Nanobody substitutions against a Paramecium glutaredoxin domain-containing protein

The target is a glutaredoxin domain-containing protein from Paramecium: MQVLTPADLKSDKKVILYGATHCPYCSKAKALLTSLNVEFEYRGTDVSAQFEKEREALGKHLEYETIPMIFVNNQFIGGNSDLHELHEKGGLLPLLK

The starting nanobody (VHH), numbered sequentially and not by an antibody scheme: EVQLLESGGGEVQPGGSLRLSCAASGFAISDYIVSWYRQAPGKQREWVSIINSDGQTYYAESVKGRFTISRDNAKNTLYLQMSSLRAEDTAVYYCAKLVLYMSRLSKLQTWLVWGQGTLVTVKP

Folding the sequences together gives this model.
């Protein structure tokens, strides 16, 4: 199944995070989600050619070229700072219903 | 015009209780995510409790088990029942309406509409 847009994303988790090993902002985003007991699917672009292809296609569609790339219920949140801001403004947990 | 008006703040001894109210106008509170925030002196404003449109509630760890958020849709009013109050709960408490929208770049954005706040002081 090819992933070109956020609507193509499939997971049994409500949160999908594209990132890589040794990415400090990816680690910070994962730490926030873990501290909130939020389950997420991690998609490592440095260990999966398929996930790197997905990141690139999503990035072209979204005009967003950095990691982490974070999705909640197929909605693009942005990166680590965007996830933190969403949480600080009380929007993250209600999205996870 | 959207307005949020908090009331019910005051001085209380440790272990005491207070009930805060937030009268909303210009929108139906049952249709939105509404929340209580607080700001202690010299600190950033932080949410303490949230209720979404279907009535599911969320609490910051620091207040879990002590605070209860609720609403009365007929009165269009949000409540915060505070119990077992501690000195660290001293803050200005704000009611807020959350608006979520998609930006031009297809990124989810947030906007908060605030009330003026009500002061809660827990004596040391």
């Amino acid at each position: 199944m090819q992933v070109l847009t956020p609507a193509d994303l499939k997971s049994d988790k409500k949160v999908i995070l594209y990132g890589a090993t040794h990415c400090p902002y990816c680690s910070k985003a994962k730490a926030l989600l873990t501290s909130l007991n939020v389950e997420f699917e991690y998609r490592g672009t440095d260990v999966s050619a398929q996930f790197e292809k997905e990141r690139e296609a999503l990035g072209k569609h979204l005009e967003y070229e950095t990691i982490p790339m974070i999705f909640v219920n197929n909605q693009f949140i942005g990166g680590n700072s965007d996830l933190h801001e969403l949480h600080e403004k009380g929007g993250l947990l209600p999205l996870l219903k | 015009e959207v307005q949020l008006l908090e009331s019910g703040g005051g001085e209380v001894q440790p272990g005491g209780s207070l009930r805060l109210s937030c009268a909303a106008s210009g929108f139906a509170i049952s249709d939105y995510i509404v929340s209580w925030y607080r700001q202690a002196p010299g600190k950033q404003r932080e949410w303490v409790s949230i209720i979404n449109s279907d009535g599911q509630t969320y609490y910051a760890e620091s207040v879990k088990g002590r605070f209860t958020i609720s609403r009365d849709n007929a009165k269009n009013t949000l409540y915060l029942q505070m119990s077992s109050l501690r000195a660290e709960d001293t803050a200005v408490y704000y009611c807020a309406k959350l608006v979520l929208y998609m930006s031009r770049l297809s990124k989810l954005q947030t906007w908060l509409v605030w009330g003026q706040g009500t002061l809660v002081t827990v004596k040391p």

Every structure and binding outcome here is a prediction from a modelled interface, not a measurement.

1. The first mutant carries S106G in CDR3. Ser106 has no contacts to assign, since the starting nanobody cannot be placed reliably on the target. With this substitution, the nanobody is predicted to bind much more strongly. Gly106 just grazes target Leu62 and Phe76, so the gain probably comes from a close approach or a backbone turn that glycine allows. This mutant becomes the template, the best design so far and the base for further substitutions.

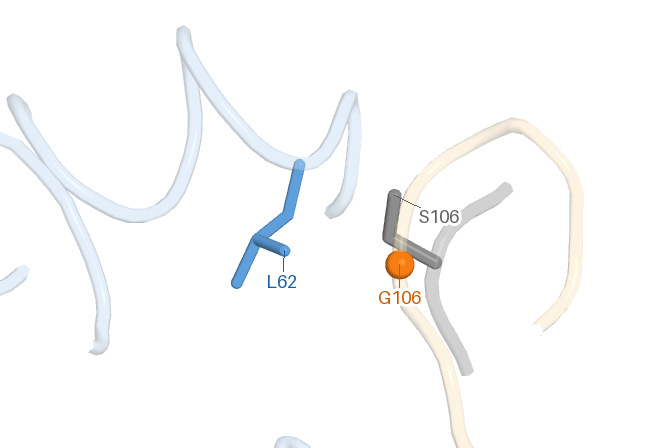
S106G beside target Leu62, with the old side chain gray, the new one orange and target residues blue. The close-ups each come from a single predicted structure, whose polar contacts are dashed; only those that persist from model to model count as bonds in the text.

2. I33V shortens a CDR1 residue that rests against Pro94, in a target helix. Its predicted effect is to weaken binding greatly. Val33 still meets Pro94, and binder Asn52 now lies against it too, but framework Trp47 loses its hydrogen bond to the target's His87 backbone and its contacts with Glu88 and Gly90. The nanobody may shift to make up for the missing methyl group. The template keeps Ile33.

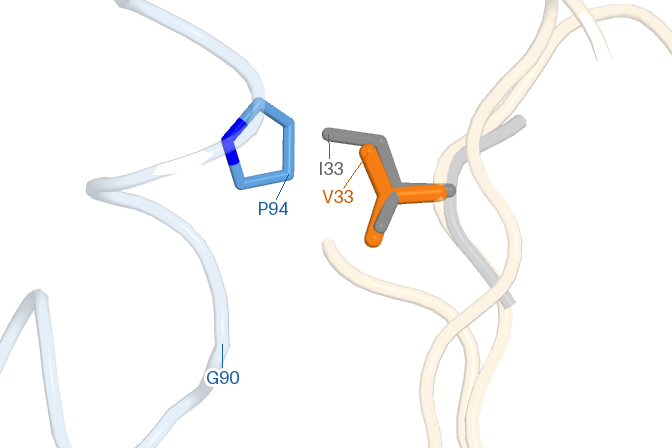
I33V with target Gly90 and Pro94.

3. Y58L replaces a CDR2 tyrosine lying against target Leu93 and Pro94. In the modelling, it appears to compromise binding severely. The mutant has no dependable placement, which suggests that a branched leucine cannot cover this nonpolar patch as the broad ring does. Tyr58 stays.

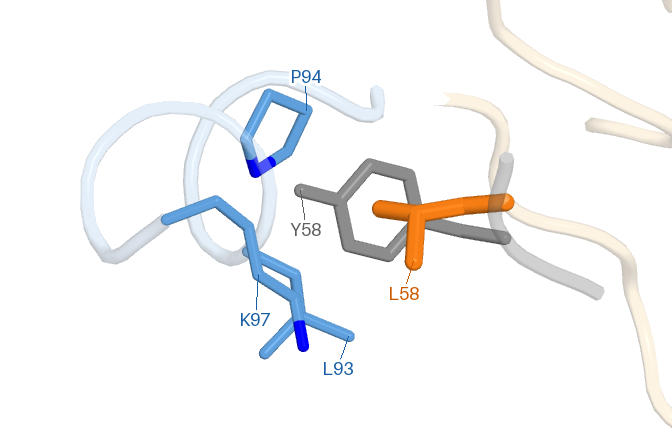
Y58L with target Leu93, Pro94 and Lys97.

4. Y58M, L105M and G106M come together. In the template, Tyr58 covers target Leu93 and Pro94, Leu105 meets target Glu63, and Gly106 brushes target Leu62 and Phe76. With these methionines, the nanobody is expected to bind far less strongly. No reliable complex emerges, and the blame cannot be divided, although losing the ring at 58 and the glycine at 106 are both plausible causes given mutants 3 and 1. The template is unchanged.

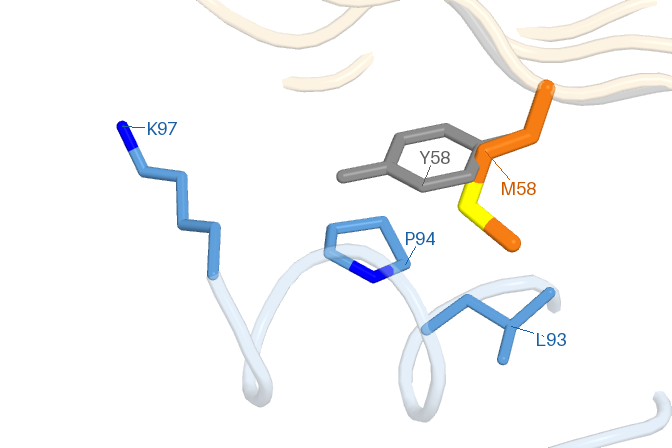
Y58M with target Leu93, Pro94 and Lys97, the mutant laid onto the template's pose.

5. G106Q puts a long polar side chain where glycine skims target Leu62 and Phe76. What this does to computed binding is weaken it sharply. Gln106 hydrogen-bonds to target His61 and rests on Leu62, and binder Lys107 gains contact with target Gly78. However, binder Trp47 and Leu105 part from target Glu88 and Glu63, respectively. A side chain here probably displaces the loop at a cost that the new contacts do not repay. Gly106 stays.

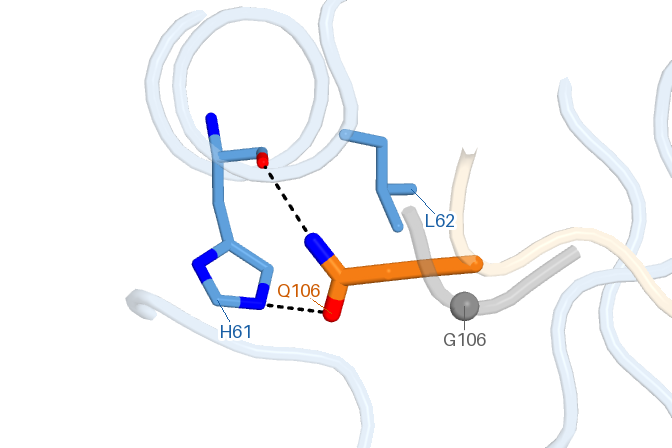
G106Q with target His61 and Leu62.

6. N52D changes a CDR2 asparagine that only grazes target Pro94 and the terminal Lys97. In the prediction, it appears to boost binding. Asp52 lies against Lys97 and forms a salt bridge with it, while binder Leu98 gains contact with target Lys89. Aspartate is nearly the same size as asparagine, so the likely benefit is a complementary charge added without crowding. This mutant becomes the template.

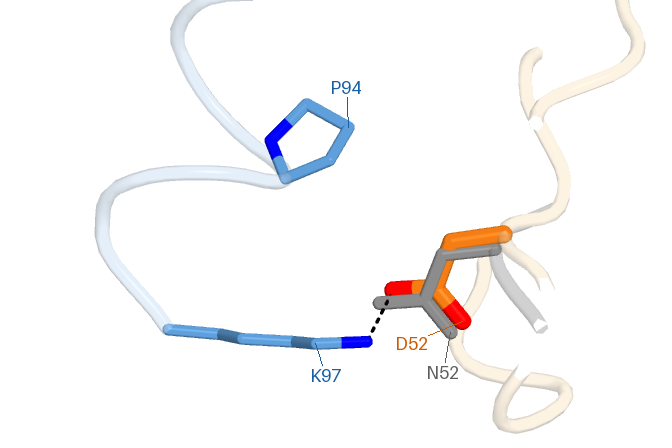
N52D with target Pro94 and Lys97.

7. V99D places an acid at a CDR3 position with no lasting target contact. Edited this way, the nanobody is predicted to bind about as strongly as before. Asp99 does not engage the target either, which probably explains why such a change in chemistry is tolerated. The template keeps Val99.

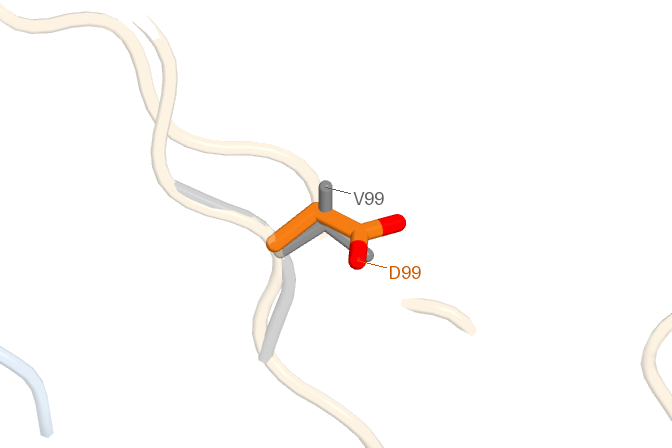
V99D, with no target residue close enough to be drawn.

8. I50Q replaces the CDR2 isoleucine that sits against Gly90, in a target loop. The modelled effect is a large loss of binding, and the mutant finds no convincing position on the target. Glycine leaves its backbone open to close packing, and a flexible, polar glutamine probably fits that surface less well than a compact hydrophobic group. Ile50 stays.

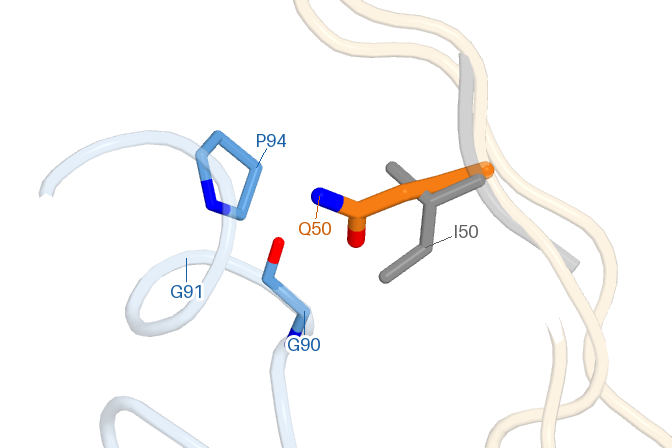
I50Q with target Gly90, Gly91 and Pro94, the mutant laid onto the template's pose.

9. This mutant combines D54W, Y58L and W111M. In the template, CDR2 Asp54 forms a salt bridge with target Lys97, Tyr58 covers target Leu93 and Pro94, and CDR3 Trp111 brushes target Lys89. As modelled, the set appears to compromise binding badly. Trp54 leans on Lys97 but cannot pair with its charge, and Leu58 and Met111 make no persistent contact. Binder Thr110 gains contact with Lys89, but framework Tyr37 and Trp47 lose their hydrogen bonds to the target backbone at Lys89 and His87, and Trp47 leaves target Glu88. Y58L, harmful alone in mutant 3, may account for much of this. The template is unchanged.

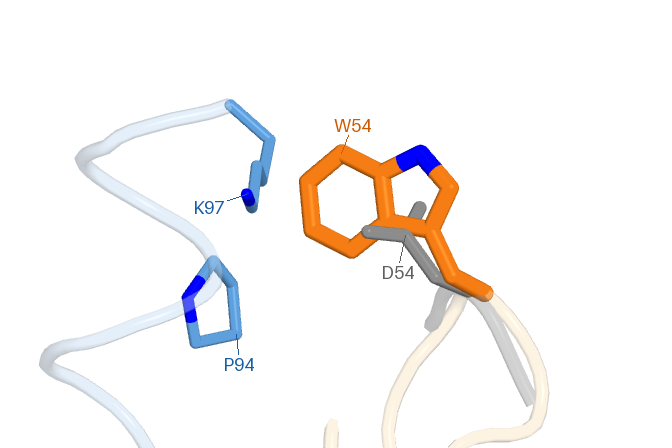
D54W with target Pro94 and Lys97, the template laid onto the mutant's pose.

10. L100N alters a CDR3 leucine in light contact with the target's helical Leu86 and Leu95. With asparagine here, the nanobody is expected to bind much less strongly. Asn100 grazes only Leu95, and binder Leu98 loses its contact with target Lys89. An amide is probably a poor neighbour for leucines, which offer no side-chain hydrogen bonds to replace those it makes with water. The substitution is not kept.

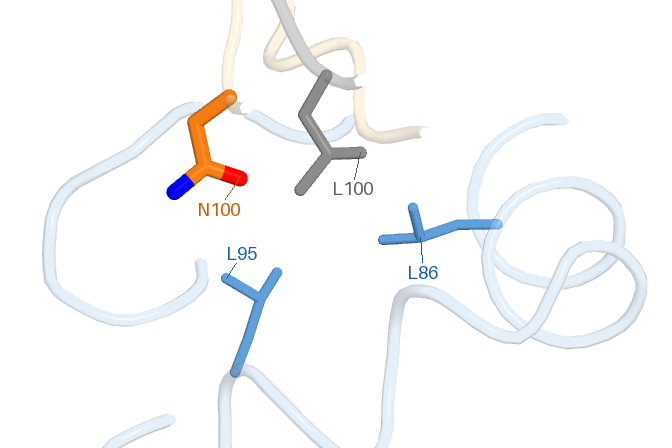
L100N with target Leu86 and Leu95.

11. V99D, L100M and W111E all fall in CDR3, where Val99 has no regular partner, Leu100 skims target Leu86 and Leu95, and Trp111 brushes target Lys89. Their joint effect is to strengthen predicted binding. Met100 settles against Leu95, Glu111 touches Lys89 only lightly, and Asp99 stays out of contact, while binder Lys107 loses its packing against target Asp82. Methionine's reach may improve the hydrophobic fit, and glutamate may suit the nearby lysine. V99D alone is neutral in mutant 7, but neither of the others is isolated. All three enter the template.

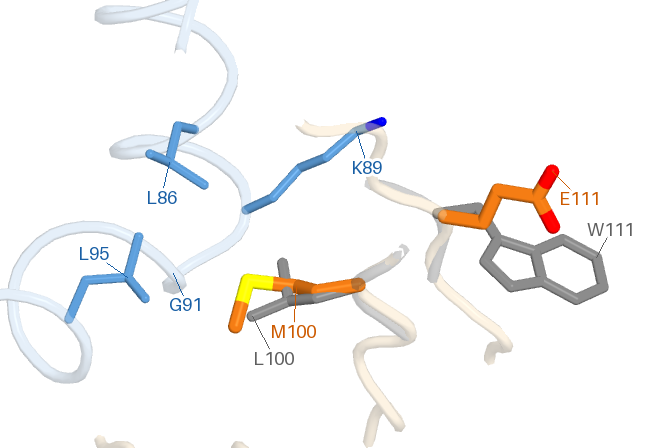
L100M and W111E with target Leu86, Lys89, Gly91 and Leu95.

12. T110W replaces a CDR3 threonine that hydrogen-bonds to target Lys89 through both backbone and side chain. By the computation, it appears to be neutral. Trp110 spreads over target Ile77, Asp82, Glu85 and Leu86 and hydrogen-bonds to Glu85. The bonds to Lys89 go, however, and binder Leu98 and Leu108 lose contact with target Lys89 and Leu86, respectively. Gains and losses seem to cancel, and Thr110 stays.

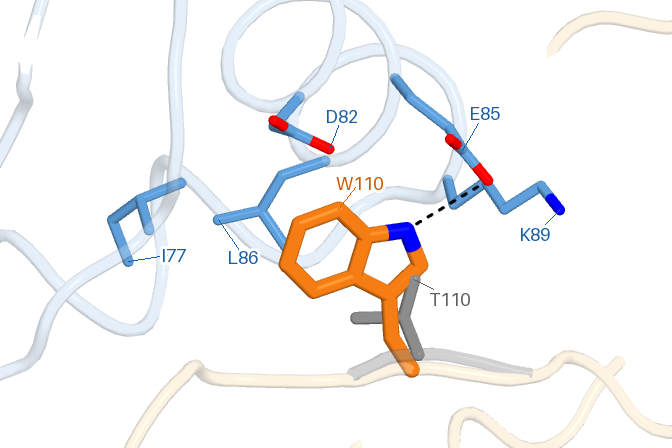
T110W with target Ile77, Asp82, Glu85, Leu86 and Lys89.

13. L105K changes the CDR3 leucine resting on Glu63, in a target loop. With lysine there, the nanobody is predicted to bind about as strongly as the template. Lys105 keeps the contact and adds a salt bridge to Glu63, while binder Lys107 comes away from target Ile77. The charge pair may only repay that loss and the cost of shedding water. Leu105 stays.

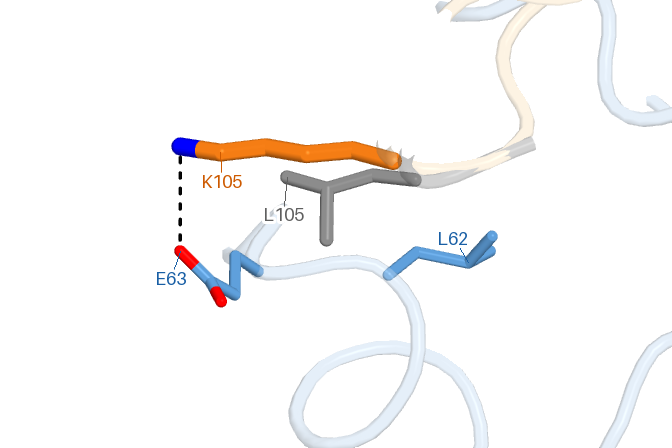
L105K with target Leu62 and Glu63.

14. I50V, D54I and L108F are made together. In the template, Ile50 sits on target Gly90 and Asp54 pairs with target Lys97. CDR3 Leu108 makes a backbone-to-backbone hydrogen bond with Phe76, in a target strand, and nestles against target Ile77 and Leu86. The computed effect is to weaken binding greatly, leaving no trustworthy model of the complex. Looser packing at 50, a lost charge at 54 and crowding at 108 are all possible causes, and this mutant cannot separate them. None is kept.

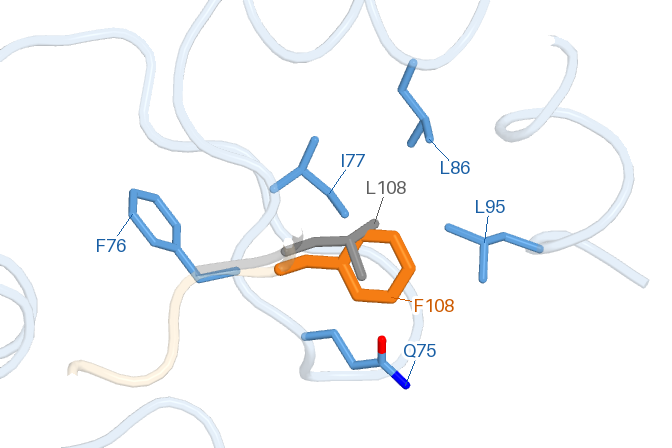
L108F with target Gln75, Phe76, Ile77, Leu86 and Leu95.

15. This mutant carries I50Y, Q56D and T110S. In the template, Ile50 meets target Gly90, CDR2 Gln56 grazes target Lys97, and Thr110 hydrogen-bonds to target Lys89. In the modelling, the combination appears to compromise binding. Tyr50 reaches target Pro94 as well as Gly90, Asp56 forms a salt bridge with Lys97, and Ser110 preserves the bonds to Lys89. Yet framework Tyr37 loses its hydrogen bond and packing with Lys89, and Trp47 loses its bond to the target's His87 backbone. The bulky tyrosine may lift the framework away, though its effect is not isolated. The template is unchanged.

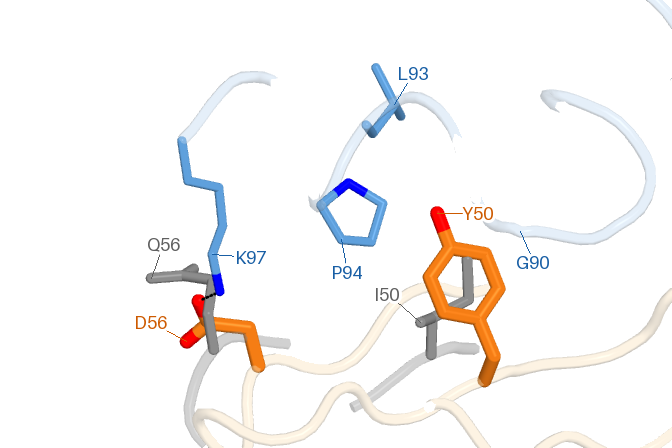
I50Y and Q56D with target Gly90, Leu93, Pro94 and Lys97.

16. A28T in CDR1 joins M102I and L105Y in CDR3. Ala28 has no stable target contact, Met102 lies against target Gln75, and Leu105 rests on target Glu63. With these substitutions, the nanobody is expected to bind about equally well. Thr28 remains out of contact, and Ile102 and Tyr105 keep the same partners. Binder Gly106 gains a backbone hydrogen bond to Gln75, binder Leu108 also meets Gln75, and binder Lys107 packs against target Asp82. The contacts do not explain why these additions bring no gain. The template stands.

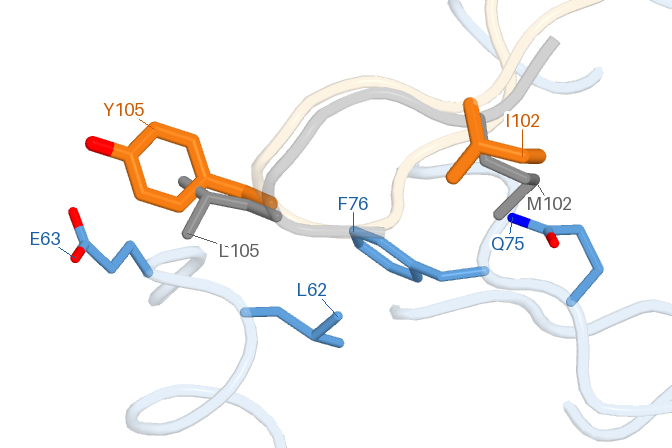
L105Y and M102I with target Leu62, Glu63, Gln75 and Phe76.

The best design overall is mutant 11, which carries N52D, V99D, L100M, S106G and W111E. Its interface is modelled with confidence, and it is predicted to bind far more strongly than the starting nanobody.

Its sequence: EVQLLESGGGEVQPGGSLRLSCAASGFAISDYIVSWYRQAPGKQREWVSIIDSDGQTYYAESVKGRFTISRDNAKNTLYLQMSSLRAEDTAVYYCAKLDMYMSRLGKLQTELVWGQGTLVTVKP

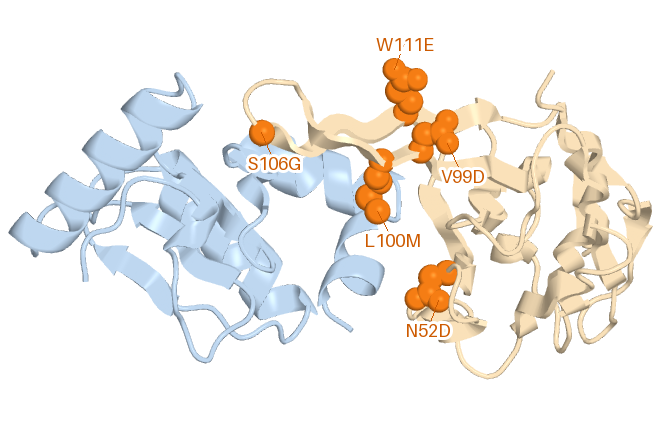
The whole final complex, with the target pale blue, the nanobody pale orange and the side chains that differ from the start as orange spheres.

The predictions favor a binder that fits closely over the target from His87 to Pro94. That means isoleucine at binder positions 33 and 50, against target Pro94 and Gly90, and a tyrosine ring at 58 over target Leu93 and Pro94. Framework Tyr37 and Trp47 hydrogen-bond to the target backbone from His87 to Lys89. Nearby, small acidic side chains at binder positions 52 and 54 pair with target Lys97.

In CDR3, the predictions favor glycine at 106 and a nonpolar side chain at 100, facing target Leu95. The best design also has Leu108 bonded to the target strand at Phe76, Lys107 paired with target Asp82, and Leu98, Thr110 and Leu112 gathered around target Lys89. Binder positions 28, 99, 102, 105 and 110 each accept an alternative with little predicted change.

The substitutions to avoid are those that add a side chain at 106, put a polar amide at 50 or 100, shorten Ile33 or remove the ring at 58. New contacts alone do not ensure stronger predicted binding, especially when Tyr37 or Trp47 loses its hold in exchange.